# Fitting a nanobody to a nucleotidyl transferase domain

The surface this nanobody covers combines a helical face rich in aromatic side chains with a neighbouring strand and several charged residues. It belongs to a polymerase nucleotidyl transferase domain-containing protein from Actinomycetes.

Target sequence: MHEVVESKRHEVELLCRELSVRRLDVFGSAVGDAFDAESSDLDVLVEFGEAAGVDYFDHYFSLKEGLERIFGRSVDVVTVSSIKNPYFKKDVMRTREALYAA

Starting nanobody: QLQLQESGPGLVKPSETLSLTCTVSGGSVSDSAYYWSWIRQPPGKGLEWIGHIYHRGLPAYNPSLENRVTISVDTSKNQFSLKLSSVTAADTAVYYCARSDKLRARRTLGAYRGQGTLVTVSS

A model of the two together, with the target as the first chain:
Amino acid sequence: MHEVVESKRHEVELLCRELSVRRLDVFGSAVGDAFDAESSDLDVLVEFGEAAGVDYFDHYFSLKEGLERIFGRSVDVVTVSSIKNPYFKKDVMRTREALYAA
Amino acid sequence: QLQLQESGPGLVKPSETLSLTCTVSGGSVSDSAYYWSWIRQPPGKGLEWIGHIYHRGLPAYNPSLENRVTISVDTSKNQFSLKLSSVTAADTAVYYCARSDKLRARRTLGAYRGQGTLVTVSS
């Protein structure tokens, strides 16, 4: 996990607790050597808790906007169920690194 | 001028798949500045976000629907689509396609939407 991402772990944890997130991982370039700290988008994989389901729209976009504020870059927020390609899903699950687990 | 037009069957039988297409003119589904979204309004209720997609990223879906929803993009036809499987009467609603700004998606979600299409789920 790149230091730019790791250094923000505490702020991410506070946001995730506020928004009833069960698990948040980074994946893709953020966990490899290809991450460009100045330009790379950040990809995150999220699992919301059941309580978050009451206000899905607000929780999803509050998470996205909050992470973009924390990291100062565009953040793509992905749910596990939105991944339909089995090869891509396998690669995401292999490379993911946890930032937060409830 | 951006125009969004929903198309698809207005009547769907329970347990079947609801399928809608949004045709975009005056803009491009490939434009990375925007999300392409589906929202719906059940009778007597407020708007419900179904999900969105942009052409270079993965879709994001409302968790209450996510196991039944697929949103996809066809760049060659400048269209995006919604499939909602295993429908029940609770899925009866006016369905809208919409464009929102990627960086202000929550604030702009309803500003650029189609006229809507009523889909009734009935046996």

Numbering runs sequentially along each chain and follows no antibody scheme. All structures here are computed rather than measured, as is each verdict on whether binding rises, falls or holds.

The starting design is the first running best. Its framework residue W49 lies against target F57, Y60 and F61, an aromatic patch also reached by CDR3, the third binding loop. CDR2 touches target Y60, F61, S82 and F88, while CDR1 meets target K64.

## K102Y/R106L

The CDR3 variant K102Y/R106L underperforms the starting design in silico. Binder K102 only grazes the target, but R106 rests on target F57 and F61, forms salt bridges with D58 and E65, and hydrogen-bonds to S62. Leucine cannot supply those polar links, a plausible cost, although the variant has no reliable pose and either mutation could contribute.

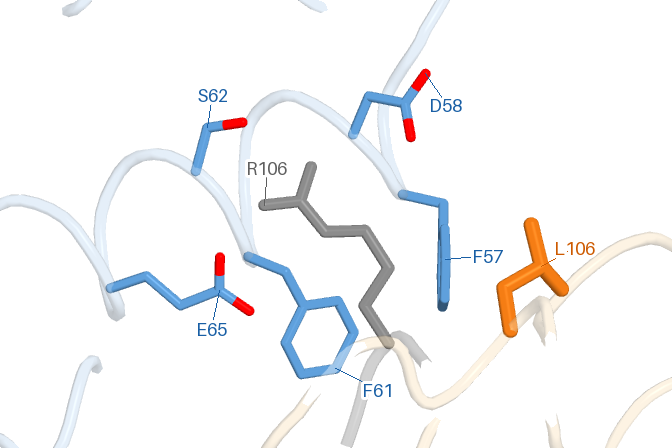
R106L is overlaid on the earlier pose near target F57, D58, F61, S62 and E65, with the old side chain gray, the new one orange and the target residues blue. These views use one predicted model apiece and draw its polar contacts as dashes; the text goes by what most predictions agree on, which may be fewer bonds.

## R106G

With R106G alone, the modelled interaction gets weaker. Glycine removes both the charged tip that pairs with target D58 and E65 and the carbon stem that can lie against aromatic rings. It may also loosen CDR3, though the model cannot place this variant with confidence.

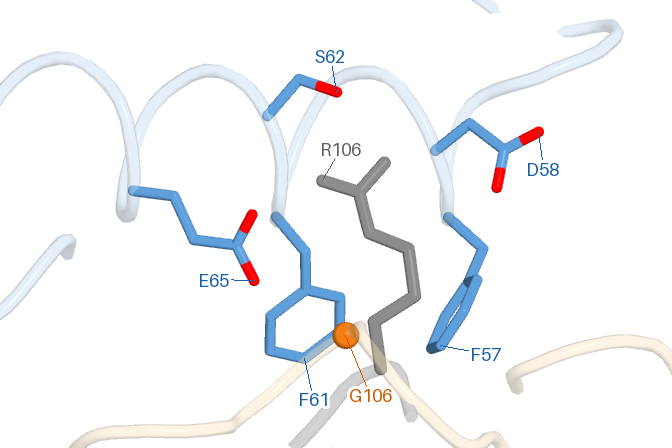
R106G is shown with target F57, D58, F61, S62 and E65.

## Y35W/H52N

Y35W/H52N, spanning CDR1 and CDR2, is predicted to be harmful. Binder Y35 touches and hydrogen-bonds to target K64, and binder H52 sits against target Y60 and F61. Tryptophan adds bulk and lacks the hydroxyl, while asparagine gives up a ring. Either could spoil the fit, but no dependable pose shows how.

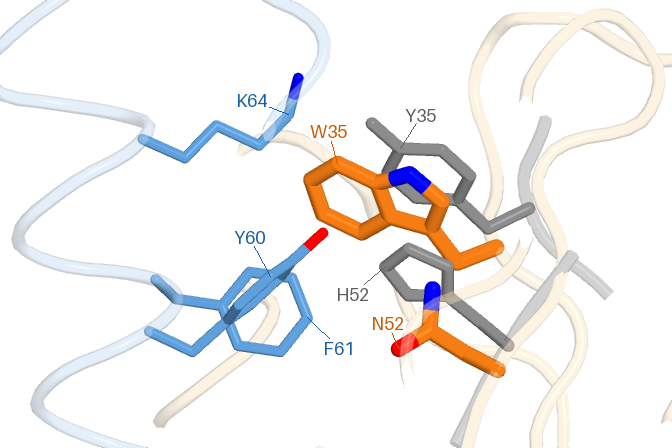
Y35W/H52N appears beside target Y60, F61 and K64.

## Y54N/R106F

By the model, Y54N/R106F is less likely to bind than the running best. Binder Y54, in CDR2, only brushes target D76, so the more obvious loss is the polar network of binder R106. That remains an inference, since the mutations come together and the new placement is uncertain.

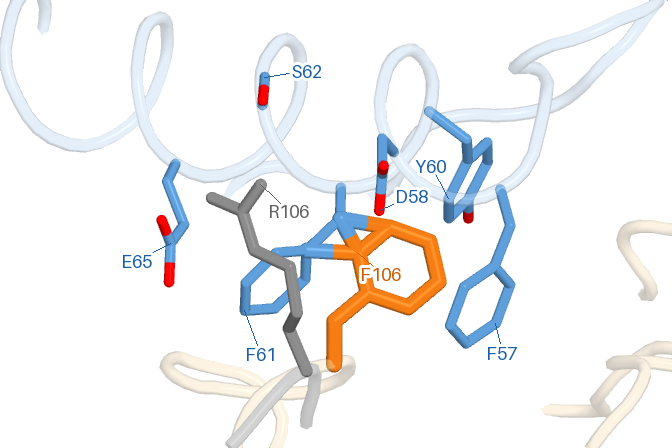
R106F is drawn with target F57, D58, Y60, F61, S62 and E65.

## L109A

Trimming CDR3 with L109A weakens the modelled interaction. The leucine leans on target F57, and alanine is probably too short to cover that ring. The variant's own contacts are unresolved.

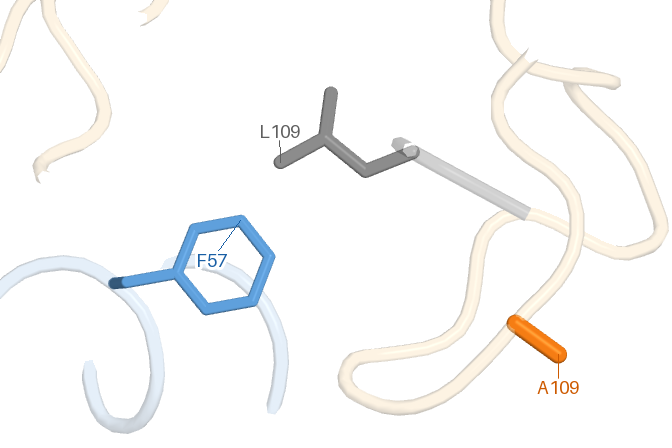
L109A is superimposed on the earlier pose next to target F57.

## L58F

L58F in CDR2 is predicted to be harmless, coming out about level with the running best, and is not carried forward. Binder L58 contacts target F88. Another hydrophobic side chain might serve equally well there, although no trustworthy pose confirms it.

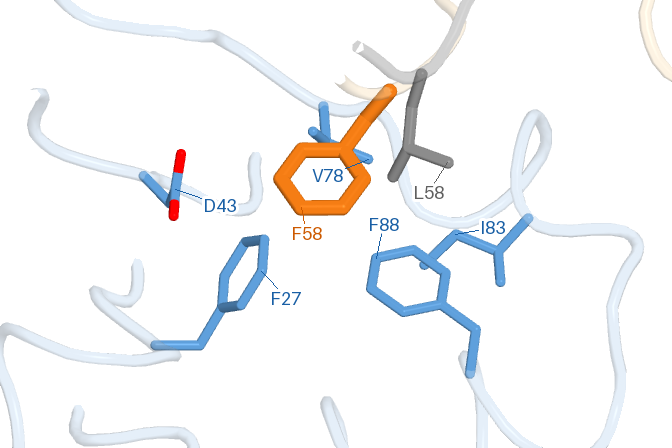
L58F is shown among target F27, D43, V78, I83 and F88.

## R106L

On its own, R106L underperforms in silico, so it does not need K102Y to do harm. Leucine could in principle cover target F57 and F61, but it offers nothing to the acidic D58 and E65 beside them. With the pose unsettled, this explanation rests on chemistry alone.

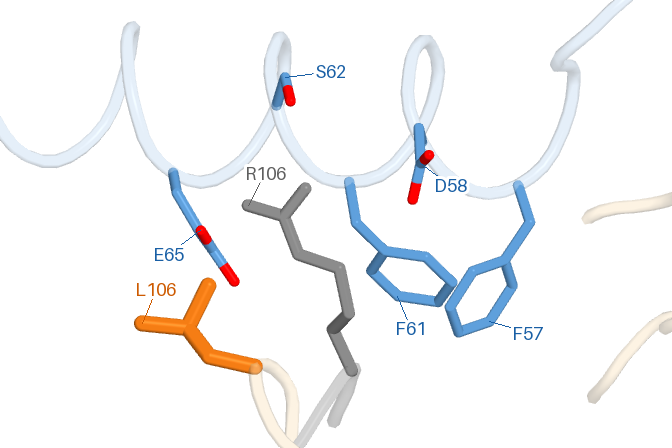
R106L is laid onto the earlier pose with target F57, D58, F61, S62 and E65.

## R106L/L109V

The modelled interaction also gets weaker with R106L/L109V. Besides losing the arginine's polar links, the binder has a shorter side chain with which to reach target F57. No firm pose emerges, and because R106L is already unfavourable alone, the valine's effect is unknown.

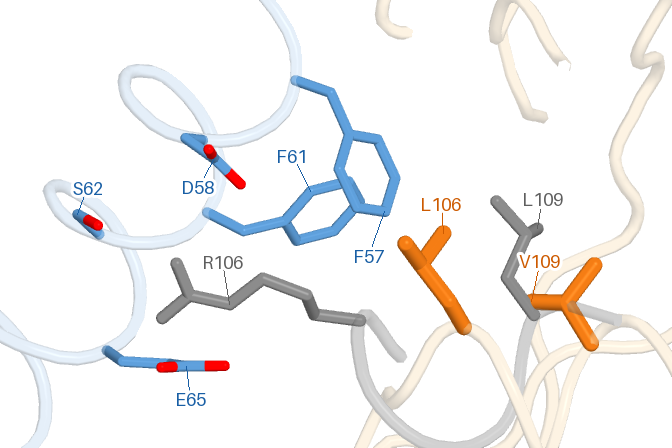
R106L/L109V is overlaid on the earlier pose beside target F57, D58, F61, S62 and E65.

## R106F

R106F by itself is predicted to be harmful. A ring might seem a natural partner for target F57 and F61, yet it cannot replace the arginine's bonds to target D58, E65 and S62. The model leaves the geometry uncertain, but neither hydrophobic replacement appears to suit this partly charged spot.

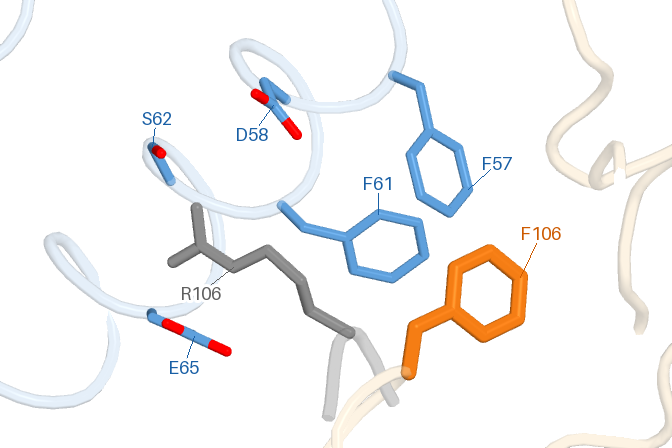
R106F appears with target F57, D58, F61, S62 and E65.

## R106Q/L109I

R106Q/L109I roughly matches the running best in silico, and the starting design stays. Binder I109 still covers target F57, whereas Q106 makes no lasting contact with the target. Elsewhere, binder Y61 gains target S81 and binder W49 loses target F61.

The arginine's salt bridges are therefore dispensable in at least one setting. Perhaps polar glutamine is tolerated where glycine and hydrophobic residues are not, or perhaps isoleucine compensates. The contacts do not decide between these readings.

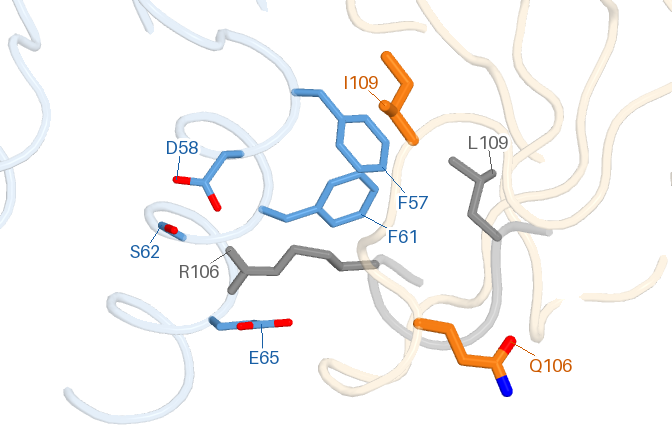
R106Q/L109I is drawn near target F57, D58, F61, S62 and E65.

## P59A

P59A in CDR2 far outperforms the starting design in silico and becomes the running best. Binder P59 touches target S82 and hydrogen-bonds to it through the backbone. Alanine keeps that bond and adds a backbone-to-backbone hydrogen bond with T79 on the target's strand.

Proline has no amide hydrogen to donate and restricts backbone shape, so replacing it probably frees CDR2 to pair with the strand. Nearby, binder Y61 picks up target S81, and binder N62 leaves target Y56.

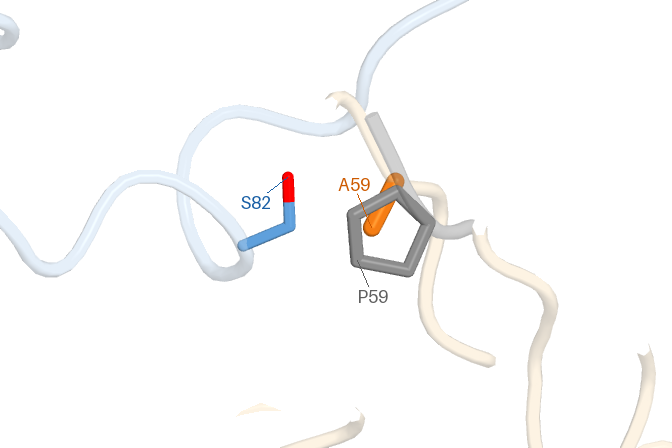
P59A is shown next to target S82.

## L58D/K102D

L58D/K102D is far less likely to bind, by the model. In the running best, binder L58 lies against target V78 and F88, and binder K102 now forms a salt bridge with target D76. One aspartate would put charge against a hydrophobic surface, and the other would face an acid with an acid. Both are plausible penalties, but they are not separated, and the variant lacks a credible pose.

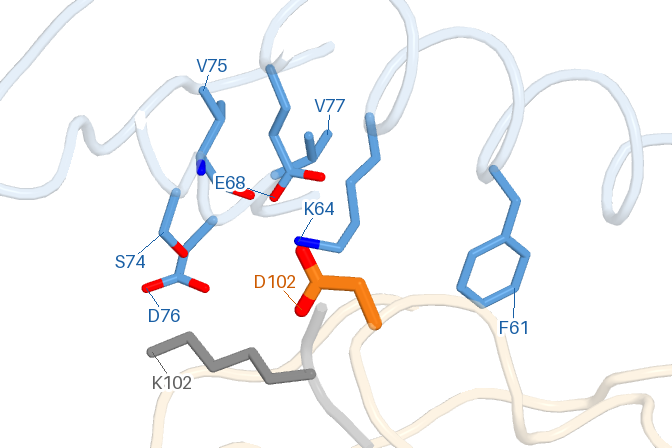
K102D is placed on the earlier pose among target F61, K64, E68, S74, V75, D76 and V77.

## Y54H/K102R

With Y54H/K102R the modelled interaction gets stronger, and both mutations join P59A in the running best. Binder R102 retains the lysine's salt bridge to target D76 and backbone hydrogen bond to K64, while adding a salt bridge to D41 and a hydrogen bond to S74. Binder H54 gives up the tyrosine's contact with target D76, which binder L58 now touches.

Arginine's broad, charged tip can engage several partners at once and is a likely source of the gain, though H54 may share the credit.

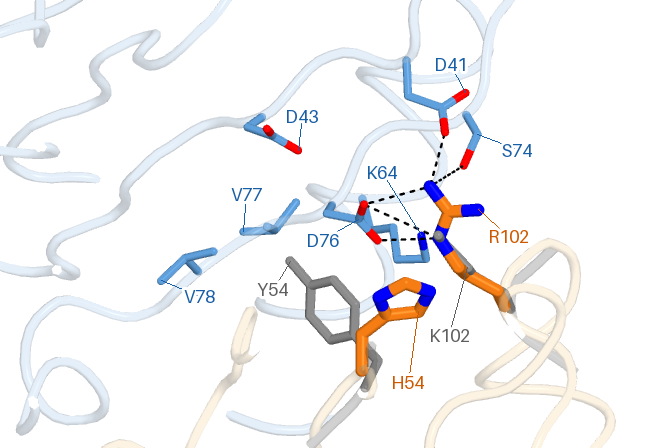
Y54H/K102R appears with target D41, D43, K64, S74, D76, V77 and V78.

## L58F/R102K

L58F/R102K underperforms the running best in silico. Binder F58 keeps target V78 and F88 and trades D76 for F27 and D43, while binder T70 reaches target K84. The restored lysine still pairs with target D41 and D76 but loses the hydrogen bond to S74.

Since L58F is about neutral in the starting design, suspicion falls on the lysine, suggesting that shape matters as well as charge. The backgrounds differ, however, so this is tentative.

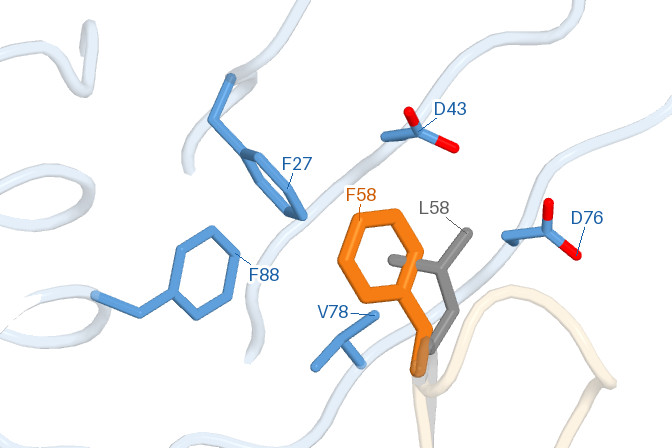
L58F is drawn among target F27, D43, D76, V78 and F88.

## Y61L/A105L

Y61L/A105L is predicted to be helpful, and both mutations enter the running best. In CDR3, A105 touches only target F61, whereas leucine extends across F57, Y60, F61 and K64. In CDR2, L61 preserves the backbone hydrogen bond to target T79 and the contact with S82, but lets go of S81.

The surroundings shift too. Binder R107 now forms a salt bridge with target D58 and rests on F61, and binder T70 meets target K84. Binder W49 and H52 lose target F61, and binder L103 loses target S74. Fuller coverage of the aromatic patch by L105 is an attractive explanation, but this pair cannot establish it.

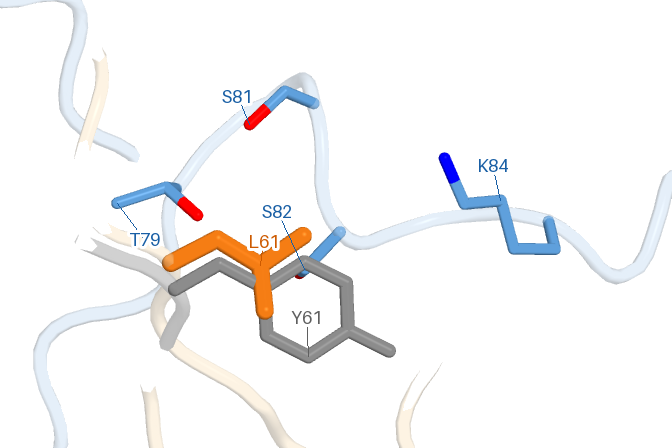
Y61L is shown beside target T79, S81, S82 and K84.

## L61Y/S100A

The modelled interaction gets much weaker with L61Y/S100A. The restored tyrosine regains target S81, and binder position 100 has no persistent target contact as either serine or alanine. Farther away, binder L105 loses target F57 and Y60, and binder T70 loses target K84. Binder W49 and R106 gain target F61, and the arginine also pairs with target D58.

The local contacts do not explain so large a drop. Tyrosine may shift how the binder sits, or serine may support the shape of CDR3 from within.

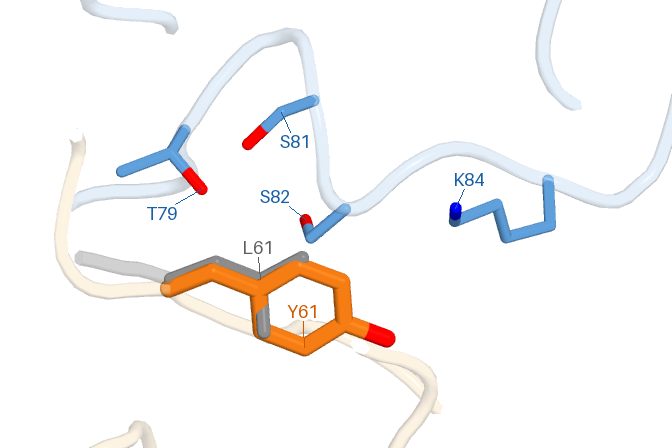
L61Y appears beside target T79, S81, S82 and K84.

## L105N

L105N leaves the design less likely to bind, by the model, so leucine stays. Where L105 spans target F57, Y60, F61 and K64, asparagine merely skims E65. The two side chains are similar in size, so this single mutation suggests that hydrophobic character is what the aromatic patch rewards here.

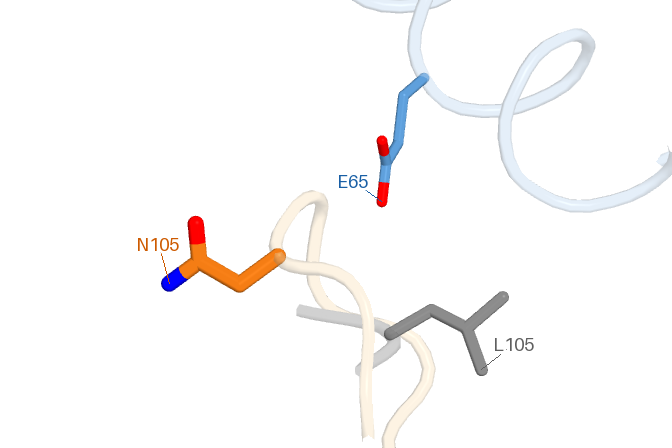
L105N is shown near target E65, with the old binder laid onto the new pose.

## The design with Y54H/P59A/Y61L/K102R/A105L

The best design overall carries these five mutations. It far outperforms the start in silico, and its interface is predicted with confidence.

Final nanobody: QLQLQESGPGLVKPSETLSLTCTVSGGSVSDSAYYWSWIRQPPGKGLEWIGHIHHRGLAALNPSLENRVTISVDTSKNQFSLKLSSVTAADTAVYYCARSDRLRLRRTLGAYRGQGTLVTVSS

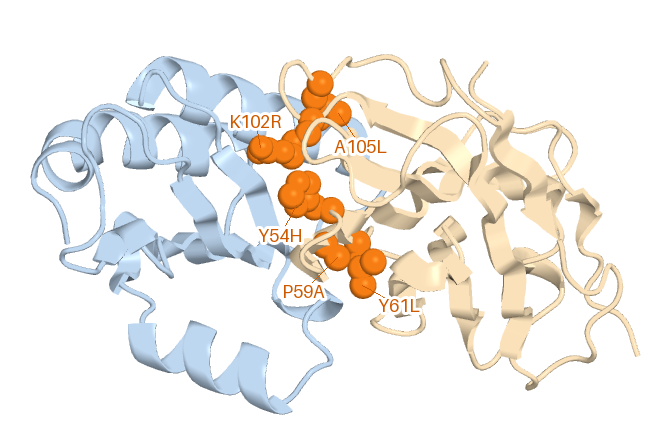
The whole final complex shows the target in pale blue and the binder in pale orange, with side chains that differ from the start as orange spheres.

## What this target wants from a binder

Along the target's strand, the predictions favor a CDR2 backbone free to hydrogen-bond with target T79, with alanine rather than proline at binder position 59. Beside it, position 58 suits a hydrophobic residue facing target V78 and F88. Leucine appears preferable to tyrosine at binder position 61, though only paired mutations support this.

Over target F57, Y60 and F61, the model favors hydrophobic cover from binder L105 and a residue of leucine's size at 109, alongside W49 and H52. Near target D41, S74 and D76, it favors a positive side chain at binder position 102, probably arginine, with binder Y35 hydrogen-bonding to target K64 and D76. In the final design, binder R107 supplies the salt bridge to target D58.

The predictions argue against asparagine at binder position 105, alanine at 109 and, at least in the starting design, glycine, leucine or phenylalanine at 106. They also disfavor Y35W/H52N and, strongly, L58D/K102D and L61Y/S100A.